Substitutions in a minibinder against arsenate reductase

A histidine, set among alanines and leucines with a glutamate-rich helix nearby, marked the site addressed on the arsenate reductase from Neisseriales. The binder was a helical minibinder of 85 residues. All structures were computed, and the effect of each substitution was inferred from the predicted interface rather than measured.

Target sequence: MRVQYYHNPACSKSRQGLATLQARGIEVELVSYLQQPPSVEELDRLLQRLGMDDPRQLMRQQEAEFKELGLAEASLSRAHLLAAMVAHPRLIERPIVVCGEQALVARPSERLAPWLDALFGASAA

Starting binder sequence: SSPELDRKDQEIVIQIVKLPVDDKKAKRRIKKQIRTAGFSPKQARDLLRWLEVVLRNKRRRRERRAREKARKKHGGHGGKKHKHH

Computed backbone of the complex, before any changes:
Amino acid sequence: MRVQYYHNPACSKSRQGLATLQARGIEVELVSYLQQPPSVEELDRLLQRLGMDDPRQLMRQQEAEFKELGLAEASLSRAHLLAAMVAHPRLIERPIVVCGEQALVARPSERLAPWLDALFGASAA
Amino acid sequence: SSPELDRKDQEIVIQIVKLPVDDKKAKRRIKKQIRTAGFSPKQARDLLRWLEVVLRNKRRRRERRAREKARKKHGGHGGKKHKHH
Repeated sequence: MRVQYYHNPACSKSRQGLATLQARGIEVELVSYLQQPPSVEELDRLLQRLGMDDPRQLMRQQEAEFKELGLAEASLSRAHLLAAMVAHPRLIERPIVVCGEQALVARPSERLAPWLDALFGASAA
Repeated sequence: SSPELDRKDQEIVIQIVKLPVDDKKAKRRIKKQIRTAGFSPKQARDLLRWLEVVLRNKRRRRERRAREKARKKHGGHGGKKHKHH
């Protein structure tokens, strides 16, 4: 059982989710998205896996950069919003767990365990 | 269905996001690129308007930070001012 995990070590919810995955013996591939931002194409695929039609749904809208870059403006295209996240990866909400074609933003942290149960089943635990 | 992302859109957006508020030469260069890159008139207007929004907001944020730094310097508060990444 293996997942990719978009991890920020400075974020407590990111640390909590990682501990949950490790306690379950799940193999974790860490994605250091702050140092190596995902491409526009990877973010687009991630939004599809998350079921998010608007890229703003994956953004940390309380961050000063969200307001500074005027990202709430309706005239901004999907391409602009994706490129803004590549250019400023701190905008990307975290943590994100990816398994195959499914993904979850594990906020609040309580969302993670039921999602893992659904994916791997009770017998896999 | 993934959107088709035009590379020129990507490059312009990235430059606007990273533009320092006081770099007038870079601002002129970006505006020239927007006008000459073959965007539709609407796309070019939207990008130029967005550029001005971003620069205004970056200036306002710089001013807020300067006021906060000046207030805290006079207030004598210890420590955590430079925890910005």

In the starting model, binder helix 1 lay along target residues Ala79 to His88, including that histidine, His80. Binder helix 3 ran past target Leu69 to Glu65 and Glu68. Each mutant was built on and compared with the best design so far, called the reference, which was initially the starting binder.

Val54 to Ile ranked lower than the reference. This helix 3 residue rested against target Leu69, and isoleucine did the same. Its extra methylene group found no new partner and may have crowded a position that valine already filled, although the contacts did not show why the mutant fell.

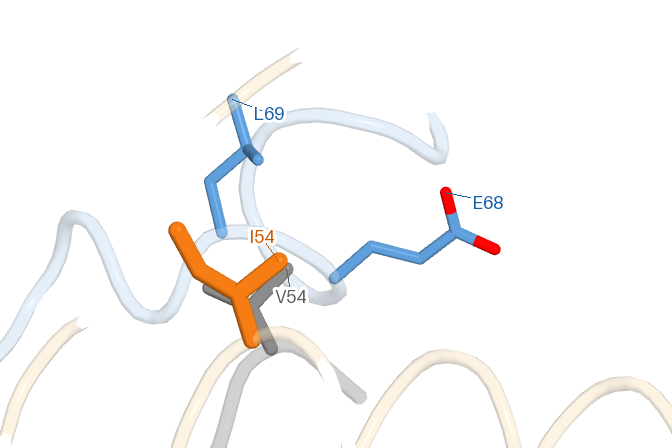
Val54 to Ile beside target Glu68 and Leu69, with the old side chain in gray, the new one in orange and target residues in blue. Each close-up shows one of several predicted models, with close polar atoms joined by dashes; a bond that most other predictions lack is treated as absent in the text.

Val13 to Lys, in helix 1, was predicted to bind more weakly. Valine sat against target His80 and Ala83, whereas lysine lay against Ala79 and His80, and the binder shifted. Binder Gln10 gained a hydrogen bond to the backbone of target Ala79 and binder Ile14 moved from target Ala87 to Ala83, while binder Leu5 left target Val40 and Ala79. A long, charged side chain probably suited this largely nonpolar surface less well than a compact one.

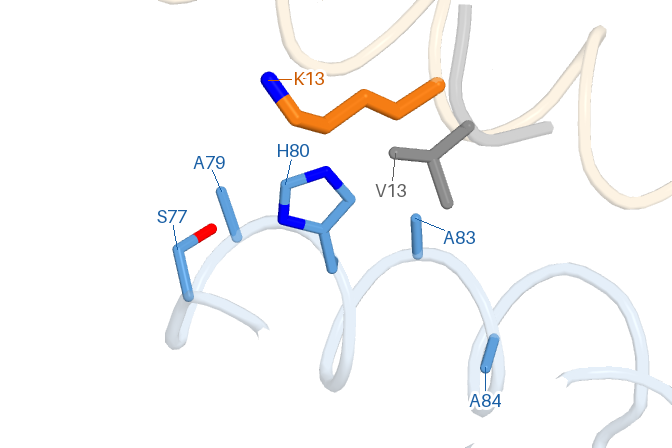
Val13 to Lys, with target Ser77, Ala79, His80, Ala83 and Ala84.

Gln10 to Val left the ranking essentially unchanged. Both side chains touched target Val40 and Ala83 from helix 1, and the only loss was between binder Val17 and target Ala84. The glutamine amide therefore seemed dispensable in this background, but valine offered no advantage and was not kept.

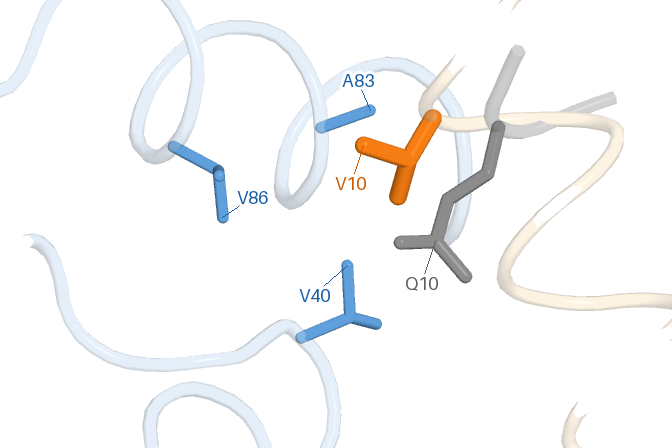
Gln10 to Val, with target Val40, Ala83 and Val86.

With Asn57 to Ala, predicted affinity was far lower. The asparagine, in helix 3, had lain against target Glu68 and hydrogen-bonded to the backbone of Lys67 and Glu68. An alanine methyl group cannot make such bonds, and the mutant could not be placed reliably on the target. The amide probably anchored this part of the helix.

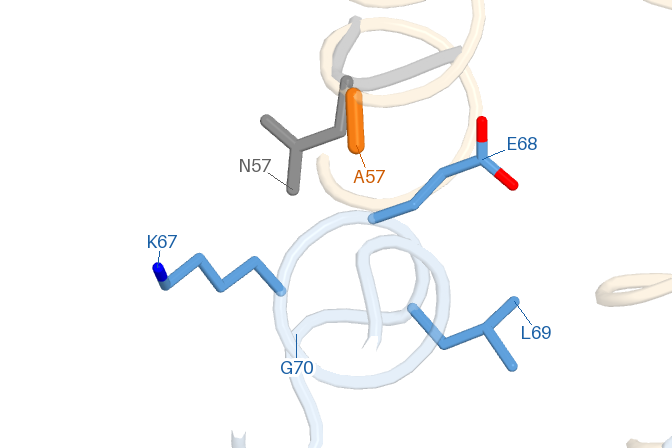
Asn57 to Ala, laid onto the earlier design's pose, with target Lys67, Glu68, Leu69 and Gly70.

Trp50 to Leu ranked far lower, and its binding mode was uncertain. In the reference, this helix 3 tryptophan covered target Leu76 and His80 and formed a hydrogen bond to the backbone of Leu69. Leucine is also hydrophobic, but lacks both the broad ring and its NH donor. Either loss could have accounted for the result.

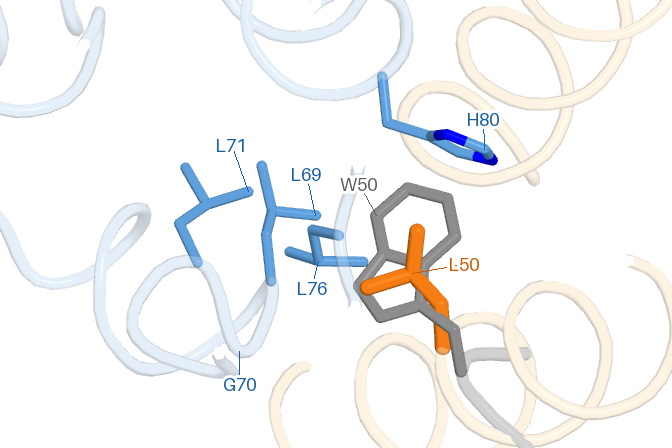
Trp50 to Leu, laid onto the earlier design's pose, with target Leu69, Gly70, Leu71, Leu76 and His80.

Val17 to Phe was predicted to bind far more weakly. From helix 1, valine had nestled among target Leu69, Ala84, Ala87 and His88. No dependable arrangement was found for the mutant, so its contacts could not be read, but a phenyl ring was plausibly too large for this hollow.

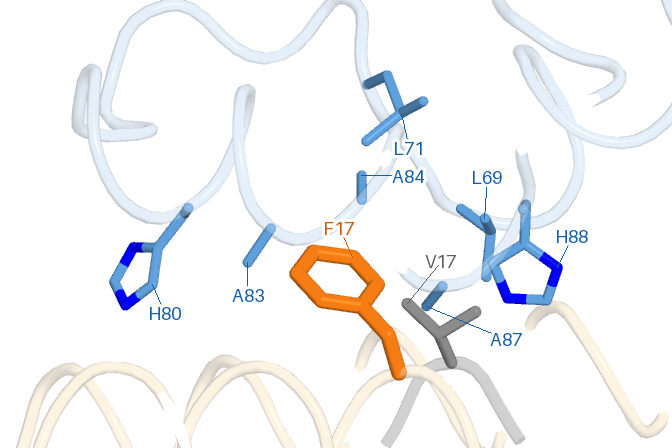
Val17 to Phe, with target Leu69, Leu71, His80, Ala83, Ala84, Ala87 and His88.

Asn57 to His also ranked far lower and left the binder's position unresolved. Unlike alanine, histidine can form hydrogen bonds, but its ring is bulkier than an amide and presents its polar atoms differently. The backbone of target Lys67 and Glu68 thus appeared to require a particular geometry as well as polarity.

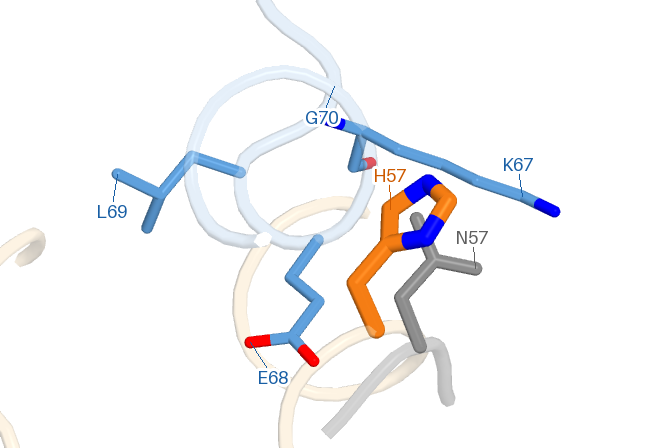
Asn57 to His, with target Lys67, Glu68, Leu69 and Gly70.

Val17 to Asn sharply lowered predicted affinity, with no trustworthy model of the complex. Asparagine is close to valine in size, but would have brought an amide against target Leu69, Ala84 and Ala87, whose side chains cannot replace its hydrogen bonds to water. Together with the phenylalanine mutant, this suggested that both size and nonpolar character mattered.

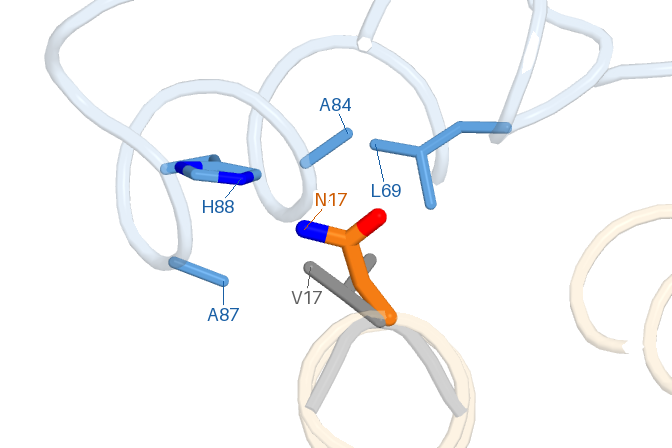
Val17 to Asn, laid onto the earlier design's pose, with target Leu69, Ala84, Ala87 and His88.

Val54 to Pro ranked far below the reference, and the valine's contact with target Leu69 gave way to an ill-defined complex. Proline lacks a backbone NH and tends to kink a helix. Placed between binder Trp50 and Asn57, it may have disturbed both of their interactions, which would explain a larger drop than with isoleucine.

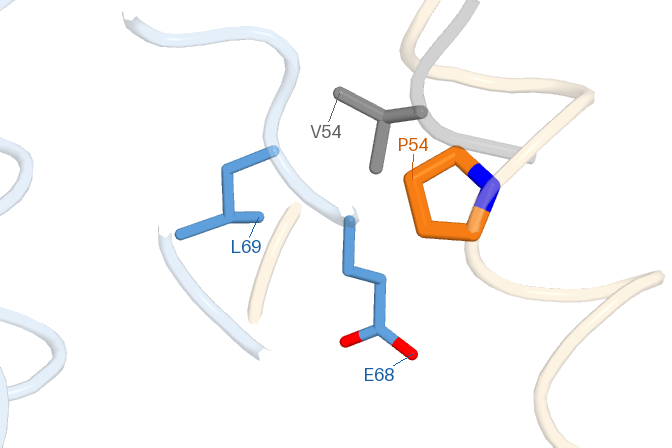
Val54 to Pro, laid onto the earlier design's pose, with target Glu68 and Leu69.

Leu47 to Ile made no clear difference to predicted affinity. In helix 3, leucine only grazed target His80, whereas isoleucine made fuller contact. Binder Asp6 and Gln10 reached target Ala79, and binder Asp9 hydrogen-bonded to target Ser77. However, binder Leu5 lost target Val40 and Ala79, and binder Val17 lost target Ala84. These changes may have offset one another, and the starting design remained the reference.

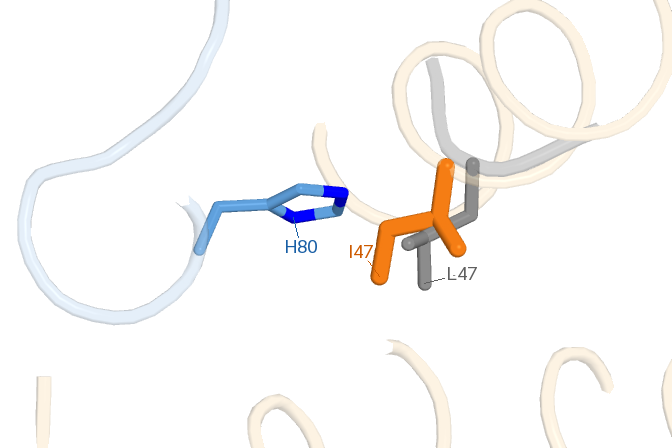
Leu47 to Ile, with target His80.

Leu5 to Asn and Arg49 to Ala, made together, ranked lower. Leu5 in helix 1 had touched target Val40 and Ala79, while Arg49 in helix 3 had formed a salt bridge with target Glu73 and a hydrogen bond to Ser75. Neither replacement held a consistent contact, and binder Val17 again lost target Ala84. The decline could have come from the lost nonpolar contact, the lost polar bonds or both.

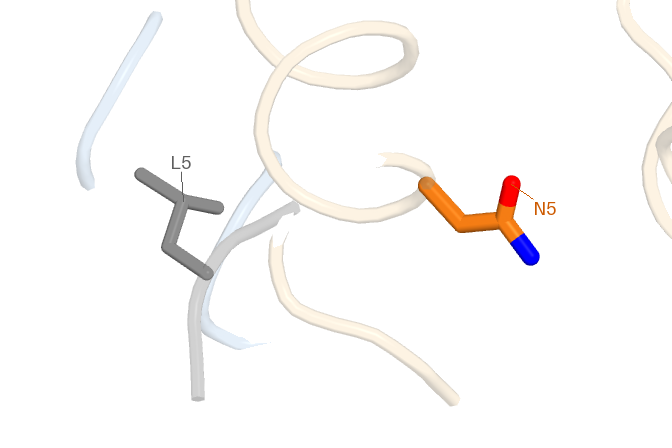
Leu5 to Asn, with the old binder laid onto the new pose and no target residue close enough to be drawn.

Lys18 to Phe was predicted to bind far more tightly and became the reference. In helix 1, lysine had touched target Ala87, and phenylalanine covered both Ala87 and His88. An uncharged ring probably suited the alanine methyl group and histidine ring better than a flexible, charged chain. Neighboring contacts also changed: binder Asp9 met and hydrogen-bonded to target His80, and binder Val13 reached target Ala84. Binder Ile14 lost target Ala87, and binder Val17 lost Ala84 and Ala87.

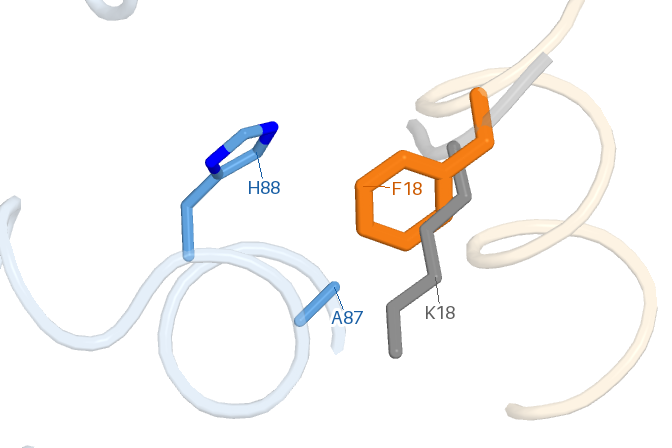
Lys18 to Phe, with target Ala87 and His88.

Val17 to Ala, made in this Phe18 background, ranked far lower. Valine had still touched target Leu69 and His88, whereas the mutant had no well-defined place on the target. Alanine probably left the hollow underfilled. Larger, polar and smaller replacements had now each fared poorly, consistent with a close fit for valine.

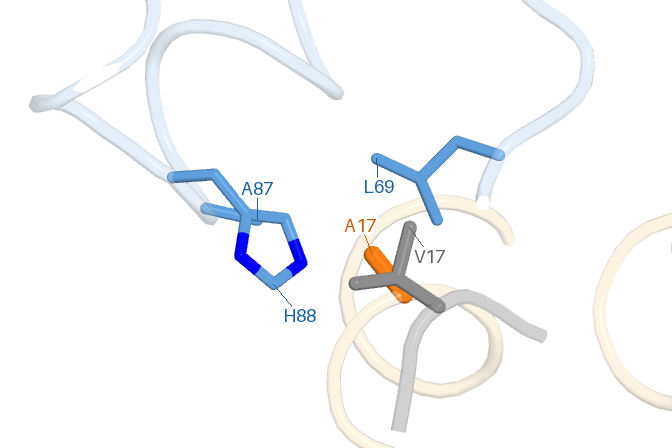
Val17 to Ala, with target Leu69, Ala87 and His88.

Asp9 to Glu raised predicted affinity and was carried forward. This helix 1 residue gave up its contact and hydrogen bond with target His80 and bonded instead to Ser77, in the preceding loop. Binder Asp6 and Gln10 gained target Ala79, and binder Val17 regained target Ala87. Contacts were lost from binder Val13, Asp46 and Leu47 to target Ala84, Ser75 and His80, respectively. The longer side chain may have let the carboxylate reach the serine hydroxyl while helix 1 settled more favorably.

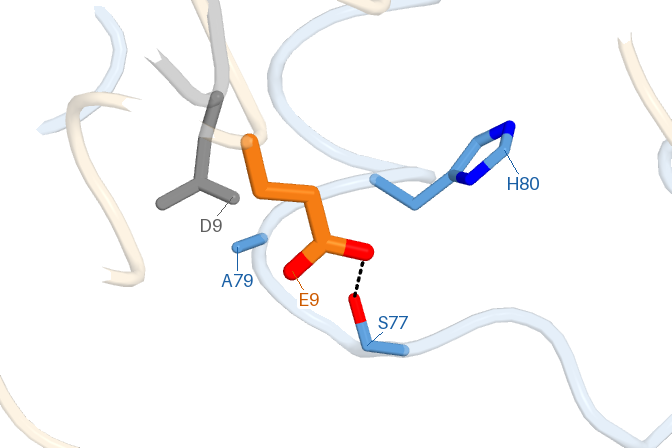
Asp9 to Glu, with target Ser77, Ala79 and His80.

Leu5 to Thr combined with Gln43 to Lys ranked higher, and both entered the reference. By this stage Leu5 had no persistent contact with the target, and neither did threonine. In helix 3, Gln43 had likewise made none, and lysine only brushed target Ser77. Binder Gln10 gained a hydrogen bond to the backbone of target Ala79. These small changes did not clearly explain the gain, which could not be assigned to either substitution.

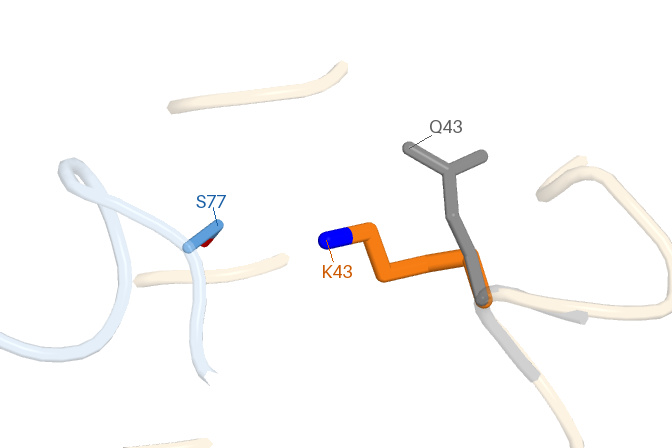
Gln43 to Lys, with target Ser77.

Phe18 to Leu ranked about level with the reference, so phenylalanine was retained. The ring now rested on target Ala87 alone, which leucine met only lightly, and binder Gln10 lost its hydrogen bond to target Ala79. Aromaticity therefore seemed unnecessary here. The earlier gain may have owed more to replacing lysine with a sizable nonpolar residue, although the backgrounds differed.

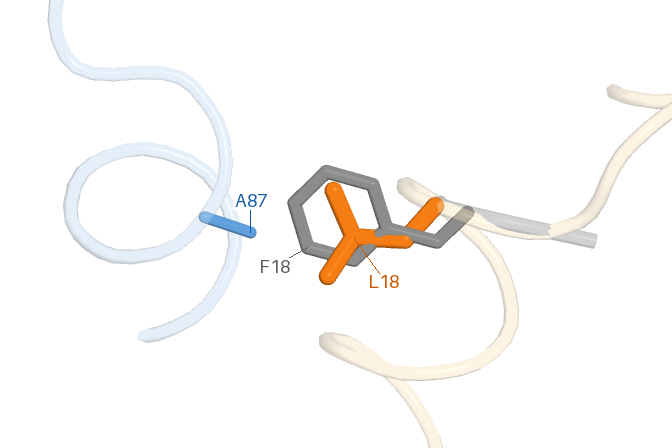
Phe18 to Leu, with target Ala87.

Asn57 to Gln was predicted to bind far more weakly. Glutamine still touched target Glu68, but the hydrogen bonds to the backbone of Lys67 and Glu68 were gone. Binder Val17 also lost target Leu69, and binder Lys58 lost target Glu68. The same amide, one methylene farther out, apparently missed its partners, in keeping with the geometric requirement inferred from alanine and histidine.

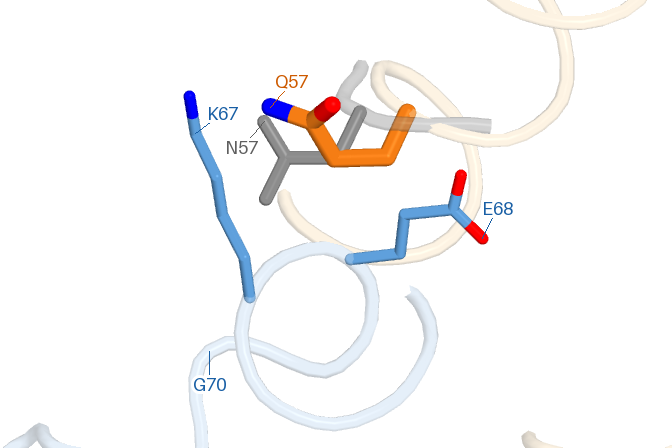
Asn57 to Gln, with target Lys67, Glu68 and Gly70.

The best design overall carried Leu5 to Thr, Asp9 to Glu, Lys18 to Phe and Gln43 to Lys. It ranked far higher than the starting binder, and its interface was predicted with confidence.

Final binder sequence: SSPETDRKEQEIVIQIVFLPVDDKKAKRRIKKQIRTAGFSPKKARDLLRWLEVVLRNKRRRRERRAREKARKKHGGHGGKKHKHH

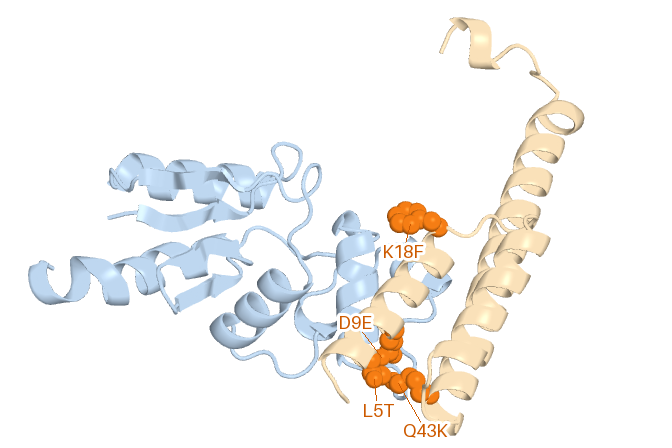
The whole final complex, with the target in pale blue, the binder in pale orange and the side chains that differ from the start as orange spheres.

For this target, the predictions favored a close nonpolar fit secured by precisely placed hydrogen bonds. On binder helix 3, they favored Trp50 across target Leu69, Leu76 and His80, Val54 against Leu69, and Asn57 bonded to the backbone of Lys67 and Glu68. Binder Lys58 and Arg61 faced the target's acidic helix, the arginine forming salt bridges with Glu65 and Glu68, but neither was varied. On binder helix 1, they favored compact valines at positions 13 and 17, phenylalanine or leucine at 18 near target Ala87, and glutamate at 9 reaching target Ser77. Binder positions 10 and 47 tolerated the replacements tried, and Thr5 and Lys43 were supported only as a pair. The predictions argued against lysine at 13 or 18, a change of size or polarity at 17, leucine in place of the tryptophan at 50, isoleucine or especially proline at 54, and a shorter, longer or bulkier side chain at 57.